Scientist: The target is a DUF6233 domain-containing protein from Streptomyces: MLEIHAQEQARRERARAEMAFKIQPQRSSSTALLHRGGCSTYPDQVGLISREGAMVALAEPGIEPCEVCRPQTGLLG

The starting binder is a nanobody: DVQLVESGGGLVQPGGSLRLSCAASGFTDSIYTMGWFRQAPGKEREFIGAINLRFDLTYYAVSEKGRFTISRDNSKNTLYLQMNSLRPEDTAVYYCAASRRSLPFIYDPESYDYWGQGTLVTVSS

Predicted starting complex, target first:
Amino acid sequence: MLEIHAQEQARRERARAEMAFKIQPQRSSSTALLHRGGCSTYPDQVGLISREGAMVALAEPGIEPCEVCRPQTGLLG
Amino acid sequence: DVQLVESGGGLVQPGGSLRLSCAASGFTDSIYTMGWFRQAPGKEREFIGAINLRFDLTYYAVSEKGRFTISRDNSKNTLYLQMNSLRPEDTAVYYCAASRRSLPFIYDPESYDYWGQGTLVTVSS
Repeated sequence: MLEIHAQEQARRERARAEMAFKIQPQRSSSTALLHRGGCSTYPDQVGLISREGAMVALAEPGIEPCEVCRPQTGLLG
Repeated sequence: DVQLVESGGGLVQPGGSLRLSCAASGFTDSIYTMGWFRQAPGKEREFIGAINLRFDLTYYAVSEKGRFTISRDNSKNTLYLQMNSLRPEDTAVYYCAASRRSLPFIYDPESYDYWGQGTLVTVSS
């Protein structure tokens, strides 16, 4: 019973994260990365922002799009 | 031209809680990141957590997850650090810091432009 509820909550949280974008500050780089919410290279649900926030973030110096999930293609269309 | 003043430090017993405050004044319009660091005797300054004010995003050191919470009060230009379940290892001088940079080096003390004087927290029986 408790495992079923935890799985359901995890699914809802993942769905929300996959609809959003994430900003990852990096420990070994001078840039932060912008990810799609479902990006596998940054699976943590930390730094979640809206689509509008992601468009602003791409214009920021020092924030670059992740090469794996390529969030800029989702923002343009 | 930005001043940061920490308060709330003191002596607390193990298992206790303490809330630190950081009052920001001066020309704060260009500040995009505020953070908390600490320095124990004989150690390097250690990142605790930071908030990005432009995107309203909070990041914590992995070791502090679940015990420490950063919050702020915009009406008073005040950043808080709530510390729970304190341990003797948490004994340190706690510093508030601010940066004009958005996000790229939140973990690195050298990326912060302004620092408070620090407030001492001692966790001891």

Where do they meet?

Colleague: Counting sequentially along each chain, without antibody numbering, the binder's CDR2 covers a hydrophobic patch around the target's strand residue Ile23 and reaches the acidic Glu60. CDR3 lies along the target loop from Pro25 to Ser30. All structures and outcomes here come from comparing computed models, and none is measured.

Scientist: What does Tyr59Thr do in CDR2?

Colleague: It gives a large predicted loss. The binder's Tyr59 hydrogen-bonds to the backbone of target Ile23 and rests against Pro25, Val46 and Gly47. Threonine is probably too short to do the same, and the model cannot place this design reliably.

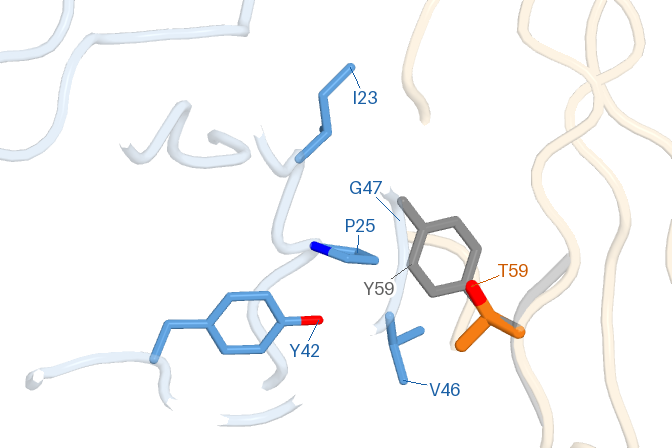
Tyr59Thr laid onto the earlier pose near target Ile23, Pro25 and Val46, with the old side chain gray, the new one orange and target residues blue. Throughout, dashed lines are the polar contacts of just the one model drawn; the text follows the consensus of the predictions, so the two can differ.

Scientist: And Tyr107Trp in CDR3?

Colleague: That scores below the start. Tyr107 lies against target Pro25, Gln26 and Arg27, whereas tryptophan leaves the binding arrangement uncertain. The larger ring may fit this loop poorly.

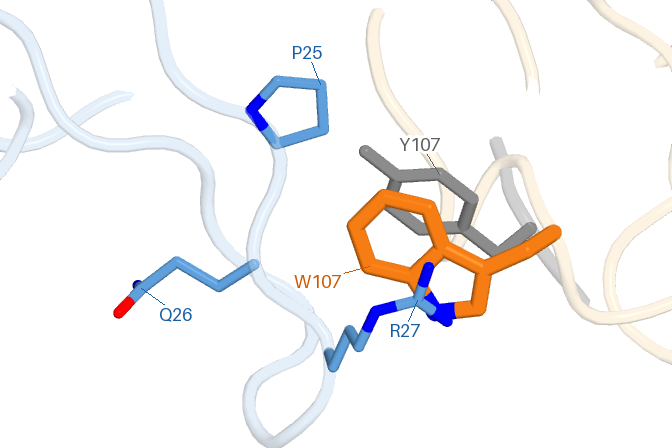
Tyr107Trp beside target Pro25, Gln26 and Arg27.

Scientist: What about Phe105Asn?

Colleague: It is a predicted gain and becomes the running best. Phenylalanine leans on target Ser29 and Ser30, while asparagine hydrogen-bonds to the backbone of Arg27 and Ser29. A small amide plausibly suits this polar loop better. Nearby, binder Ser102 gains a hydrogen bond to target Glu60, and binder Leu103 gains contact with Glu60 and Ile63.

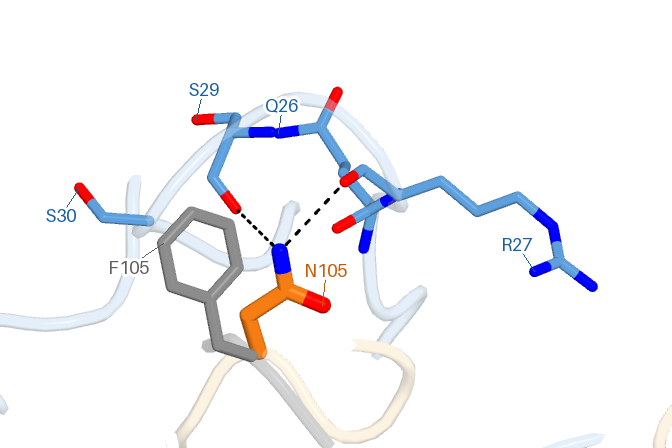
Phe105Asn with target Gln26, Arg27, Ser29 and Ser30.

Scientist: How does adding Leu103Met fare?

Colleague: It is predicted to be harmless but no better, so it is not kept. Both side chains touch target Ile23 and Ile63, with methionine trading Glu60 and Gly62 for Ala32. Binder Arg54 and Phe55 add packing against target Glu60 and Ile63, respectively, without a net benefit.

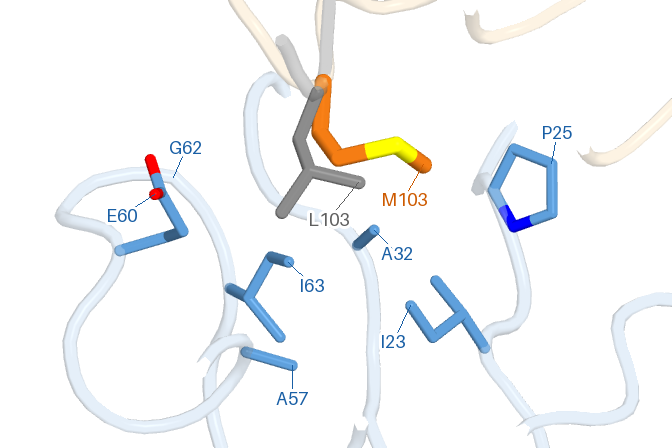
Leu103Met among target Ile23, Ala32, Glu60 and Ile63.

Scientist: And Asn52Ser + Leu103Met?

Colleague: This design scores above the running best and replaces it. Met103 now touches target Pro25 as well as Ile23, Ala32 and Ile63, and binder Phe55 reaches Ile63. Binder Asn105 settles against target Arg27 but loses its bond to Ser29. Neither residue at binder position 52 contacts the target consistently. Since methionine alone makes no difference, serine may help indirectly, perhaps by changing how the loops sit.

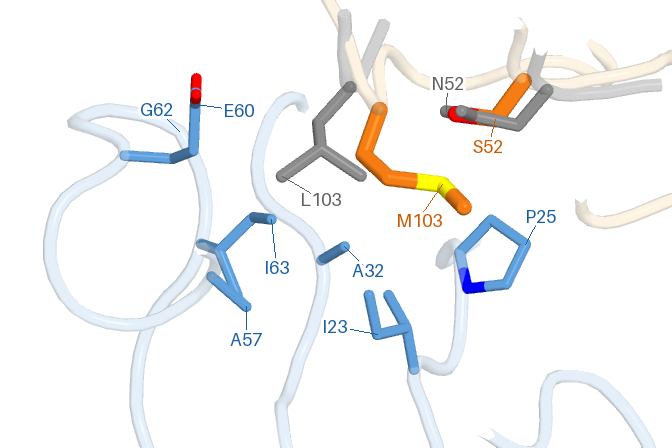
Asn52Ser + Leu103Met with target Ile23, Pro25, Ala32 and Ile63.

Scientist: From there, what does Arg54Lys + Phe55His do?

Colleague: By the model, it is far less likely to bind. Arg54 forms a salt bridge with target Glu60, and Phe55 sits among target Ile23, Ile63 and the helical Val56 and Ala57. No dependable arrangement emerges for the new pair. Lysine keeps the charge, so polar histidine in a hydrophobic patch is a reasonable suspect, but the effects are not separated.

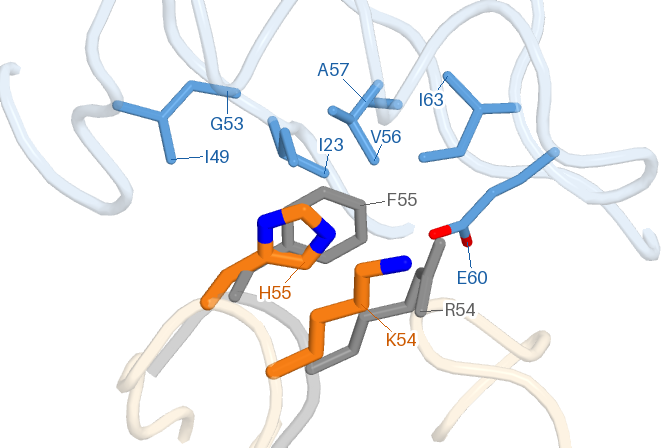
Arg54Lys + Phe55His near target Ile23, Val56, Ala57 and Glu60.

Scientist: What about Arg54His + Pro104Phe?

Colleague: Predicted affinity is lower. The salt bridge to target Glu60 becomes a hydrogen bond from the mostly uncharged histidine. Phe104, like proline, only grazes the target loop, and binder Asn105 loses a hydrogen bond that it makes to the backbone of target Gln26 in the running best. Weaker charge pairing or a disturbed CDR3 could be responsible.

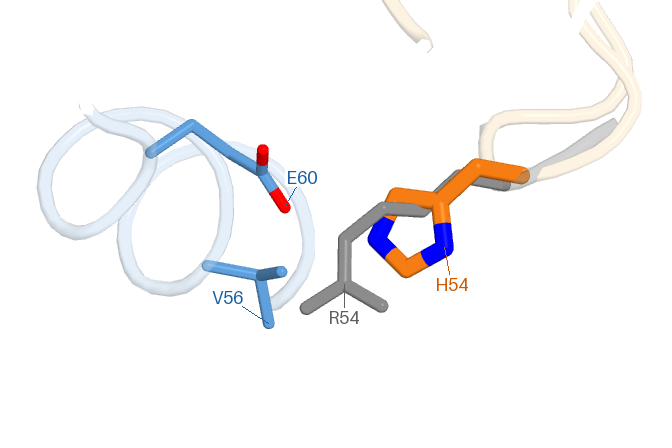
Arg54His beside target Val56 and Glu60.

Scientist: How does Tyr59Phe + Tyr107Leu compare?

Colleague: It scores far below the running best, with no trustworthy placement on the target. Phenylalanine lacks the hydroxyl for bonding to the backbone of target Ile23, and leucine lacks the flat ring that lies along Pro25 to Arg27. Both losses may matter.

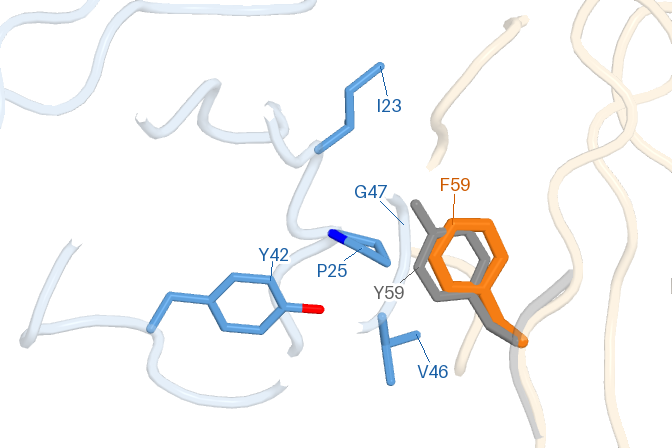
Tyr59Phe laid onto the earlier pose near target Ile23, Pro25 and Val46.

Scientist: And Tyr59Trp + Tyr107Gln?

Colleague: That is predicted to be very harmful. Both tyrosines touch target Pro25, and without them the model finds no convincing fit. Tryptophan may be too bulky at 59, while glutamine offers no aromatic face at 107.

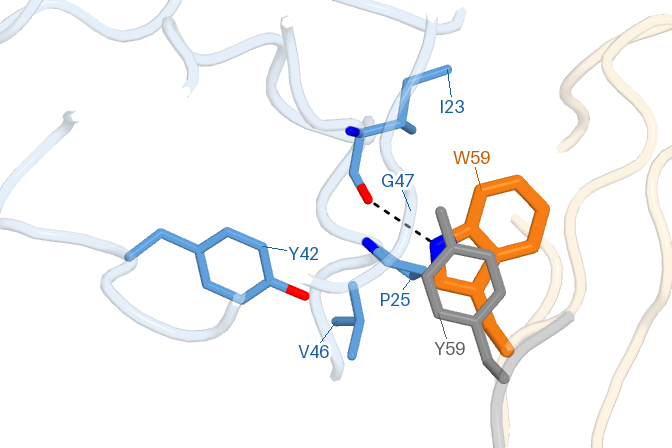
Tyr59Trp with target Ile23, Pro25, Tyr42 and Val46.

Scientist: What happens with Tyr59Phe + Met103Ile?

Colleague: It is a predicted loss. Phe59 still rests on target Pro25, Val46 and Gly47 but gives up the bond to Ile23, and the shorter, branched Ile103 no longer reaches target Ile63. Either could explain the decline. Because this design stays in place with Phe59, Tyr107Leu probably contributes to the larger loss with Tyr59Phe + Tyr107Leu.

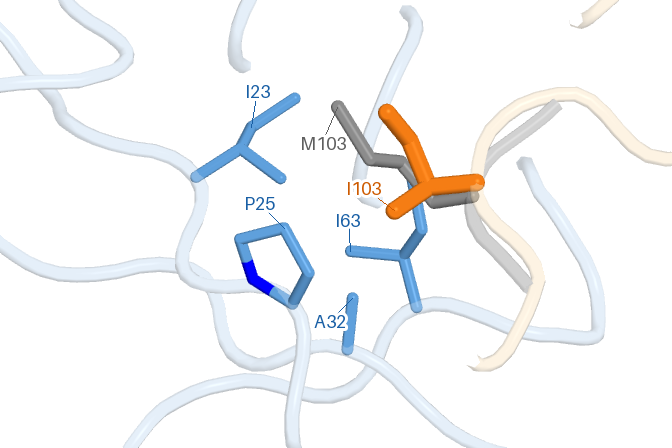
Met103Ile among target Ile23, Pro25, Ala32 and Ile63.

Scientist: What of Tyr59Trp + Tyr107Gly?

Colleague: Modelled affinity is far lower, and the complex is too uncertain to read new contacts from. Tryptophan cannot reproduce the geometry of tyrosine's hydroxyl near target Ile23. Glycine removes the side chain facing the target loop and may also loosen CDR3.

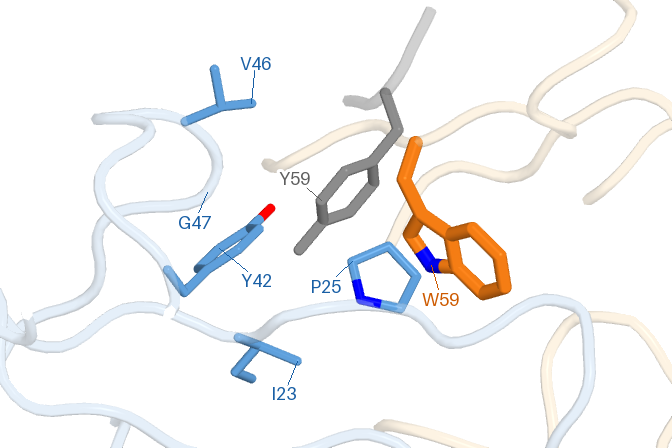
Tyr59Trp near target Ile23, Pro25, Val46 and Gly47.

Scientist: And Leu57Ser + Met103Leu?

Colleague: This one scores below the running best. Leu57 touches target Ile23, Gly47 and Ile49, of which serine keeps only Gly47, and Leu103 here misses target Ile63. Binder Phe55 also loses target Val56, and binder Asn105 its bond to Gln26. Thinner coverage of the hydrophobic patch is a likely cause.

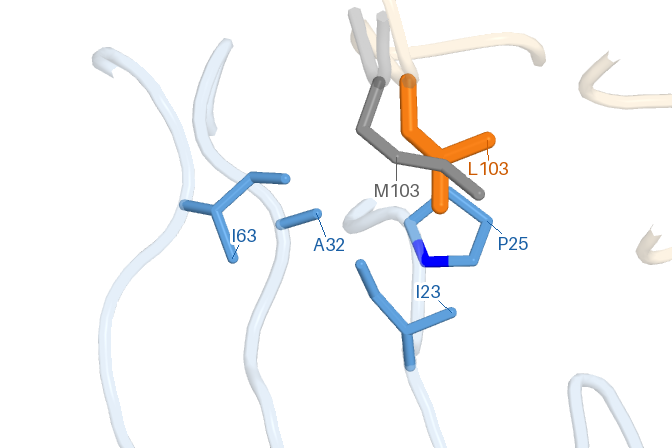
Met103Leu with target Ile23, Pro25, Ala32 and Ile63.

Scientist: How about Phe55Ile + Leu57Ser?

Colleague: The predicted loss is large. Ile55 keeps target Ile23 but contacts Gly47 and Ile49 in place of Val56, Ala57 and Ile63. Ser57 hydrogen-bonds to the backbone of target Gly47, yet loses leucine's contacts with Ile23 and Ile49. The new polar bond apparently cannot repay the lost hydrophobic packing.

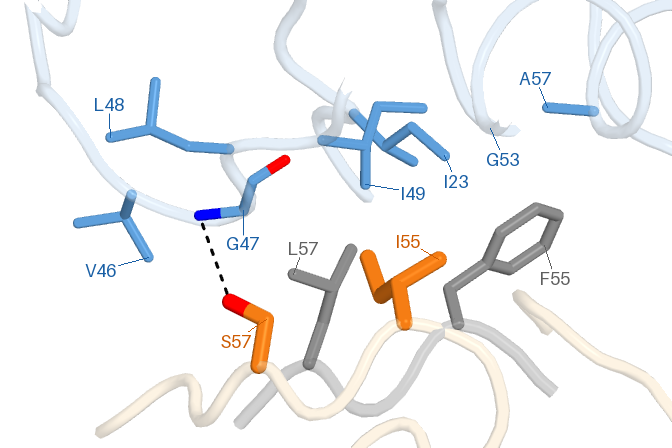
Phe55Ile + Leu57Ser near target Ile23, Gly47, Ile49 and Ala57.

Scientist: What does Ile106Tyr + Tyr107Val do?

Colleague: It makes binding much less likely, by the model, which settles on no clear orientation. In the running best, Ile106 touches target Pro25 while Tyr107 extends along to Arg27. A tyrosine one position earlier seems unable to stand in for it, though either substitution could do harm.

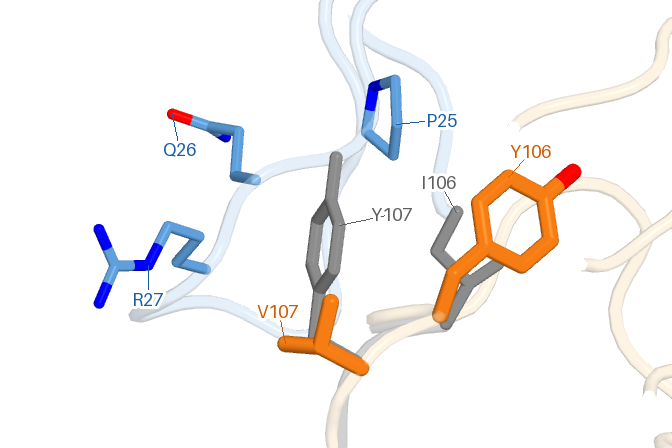
Ile106Tyr + Tyr107Val beside target Pro25, Gln26 and Arg27.

Scientist: And Leu57Ile + Tyr107Arg?

Colleague: It scores far below the running best and cannot be positioned with confidence. Isoleucine branches closer to the backbone, which may spoil leucine's fit against target Ile23 and Ile49. Arginine replaces a ring with a positive charge that target Arg27 could repel.

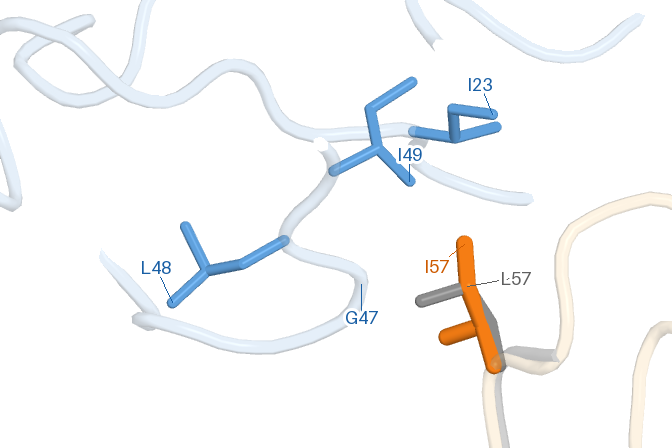
Leu57Ile with target Ile23, Gly47, Leu48 and Ile49.

Scientist: What about Tyr59Glu + Pro104Trp?

Colleague: That pair is predicted to be very harmful, and its contacts are unresolved. Glutamate would put a charge where tyrosine meets the target's nonpolar Pro25 and Val46. Pro104 only brushes target Pro25 and Ser30, but it may shape CDR3 in a way tryptophan cannot.

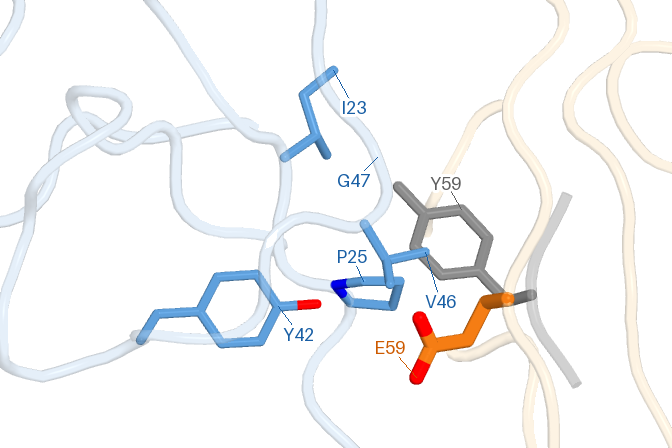
Tyr59Glu near target Ile23, Pro25 and Val46.

Scientist: How does Ser102Ala fare?

Colleague: It scores about level with the running best and is not kept. Serine's hydrogen bond to target Glu60 gives way to a glancing contact, which suggests that the bond adds little, perhaps because water can replace it.

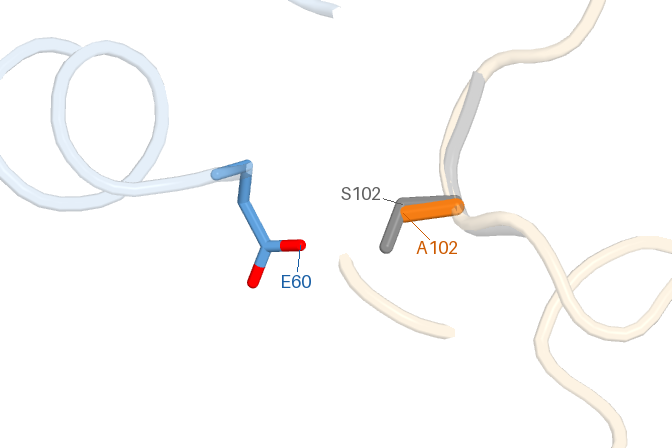
Ser102Ala beside target Glu60.

Scientist: And Tyr32Lys + Ser102Ala?

Colleague: Predicted affinity is higher, and this becomes the running best. In the binder's CDR1, Tyr32 has no lasting contact with the target, whereas Lys32 forms a salt bridge with target Glu60. Ala102 now packs against that same glutamate in place of serine's hydrogen bond. As alanine alone is neutral, the added charge pairing probably drives the gain, though lysine may depend on having alanine nearby.

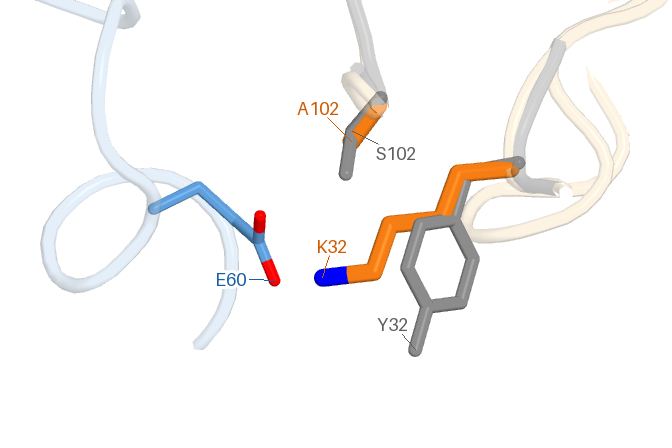
Tyr32Lys + Ser102Ala around target Glu60.

Scientist: Which design is best overall?

Colleague: That one, which carries Tyr32Lys + Asn52Ser + Ser102Ala + Leu103Met + Phe105Asn. It scores far above the start and has a confidently predicted interface. Its sequence is: DVQLVESGGGLVQPGGSLRLSCAASGFTDSIKTMGWFRQAPGKEREFIGAISLRFDLTYYAVSEKGRFTISRDNSKNTLYLQMNSLRPEDTAVYYCAASRRAMPNIYDPESYDYWGQGTLVTVSS

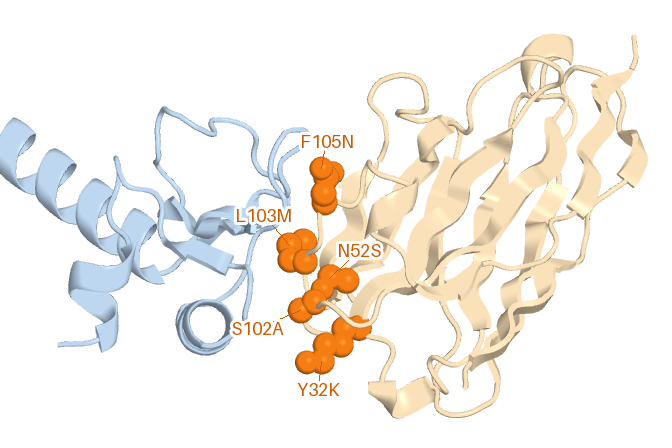
The whole final complex, with the target pale blue, the binder pale orange and the side chains that differ from the start as orange spheres.

Scientist: So what does this target want from a binder?

Colleague: The predictions favor hydrophobic coverage around target Ile23, supplied by the binder's aromatic Phe55, Leu57 and a flexible Met103, the last together with Ser52. They favor tyrosines at binder positions 59 and 107, the first bonding to the backbone of target Ile23 and the second lying along Pro25 to Arg27, with binder Ile106 beside it. That target loop also suits a small amide at binder position 105 that can bond to its backbone. Around target Glu60, they favor positive charge from binder Lys32 and Arg54, with a small Ala102 alongside.

They disfavor replacing either tyrosine, even with another aromatic residue. Smaller or polar side chains at binder positions 55 and 57, and bulky rings at 104, also appear only in designs that score lower, although that evidence comes from paired substitutions.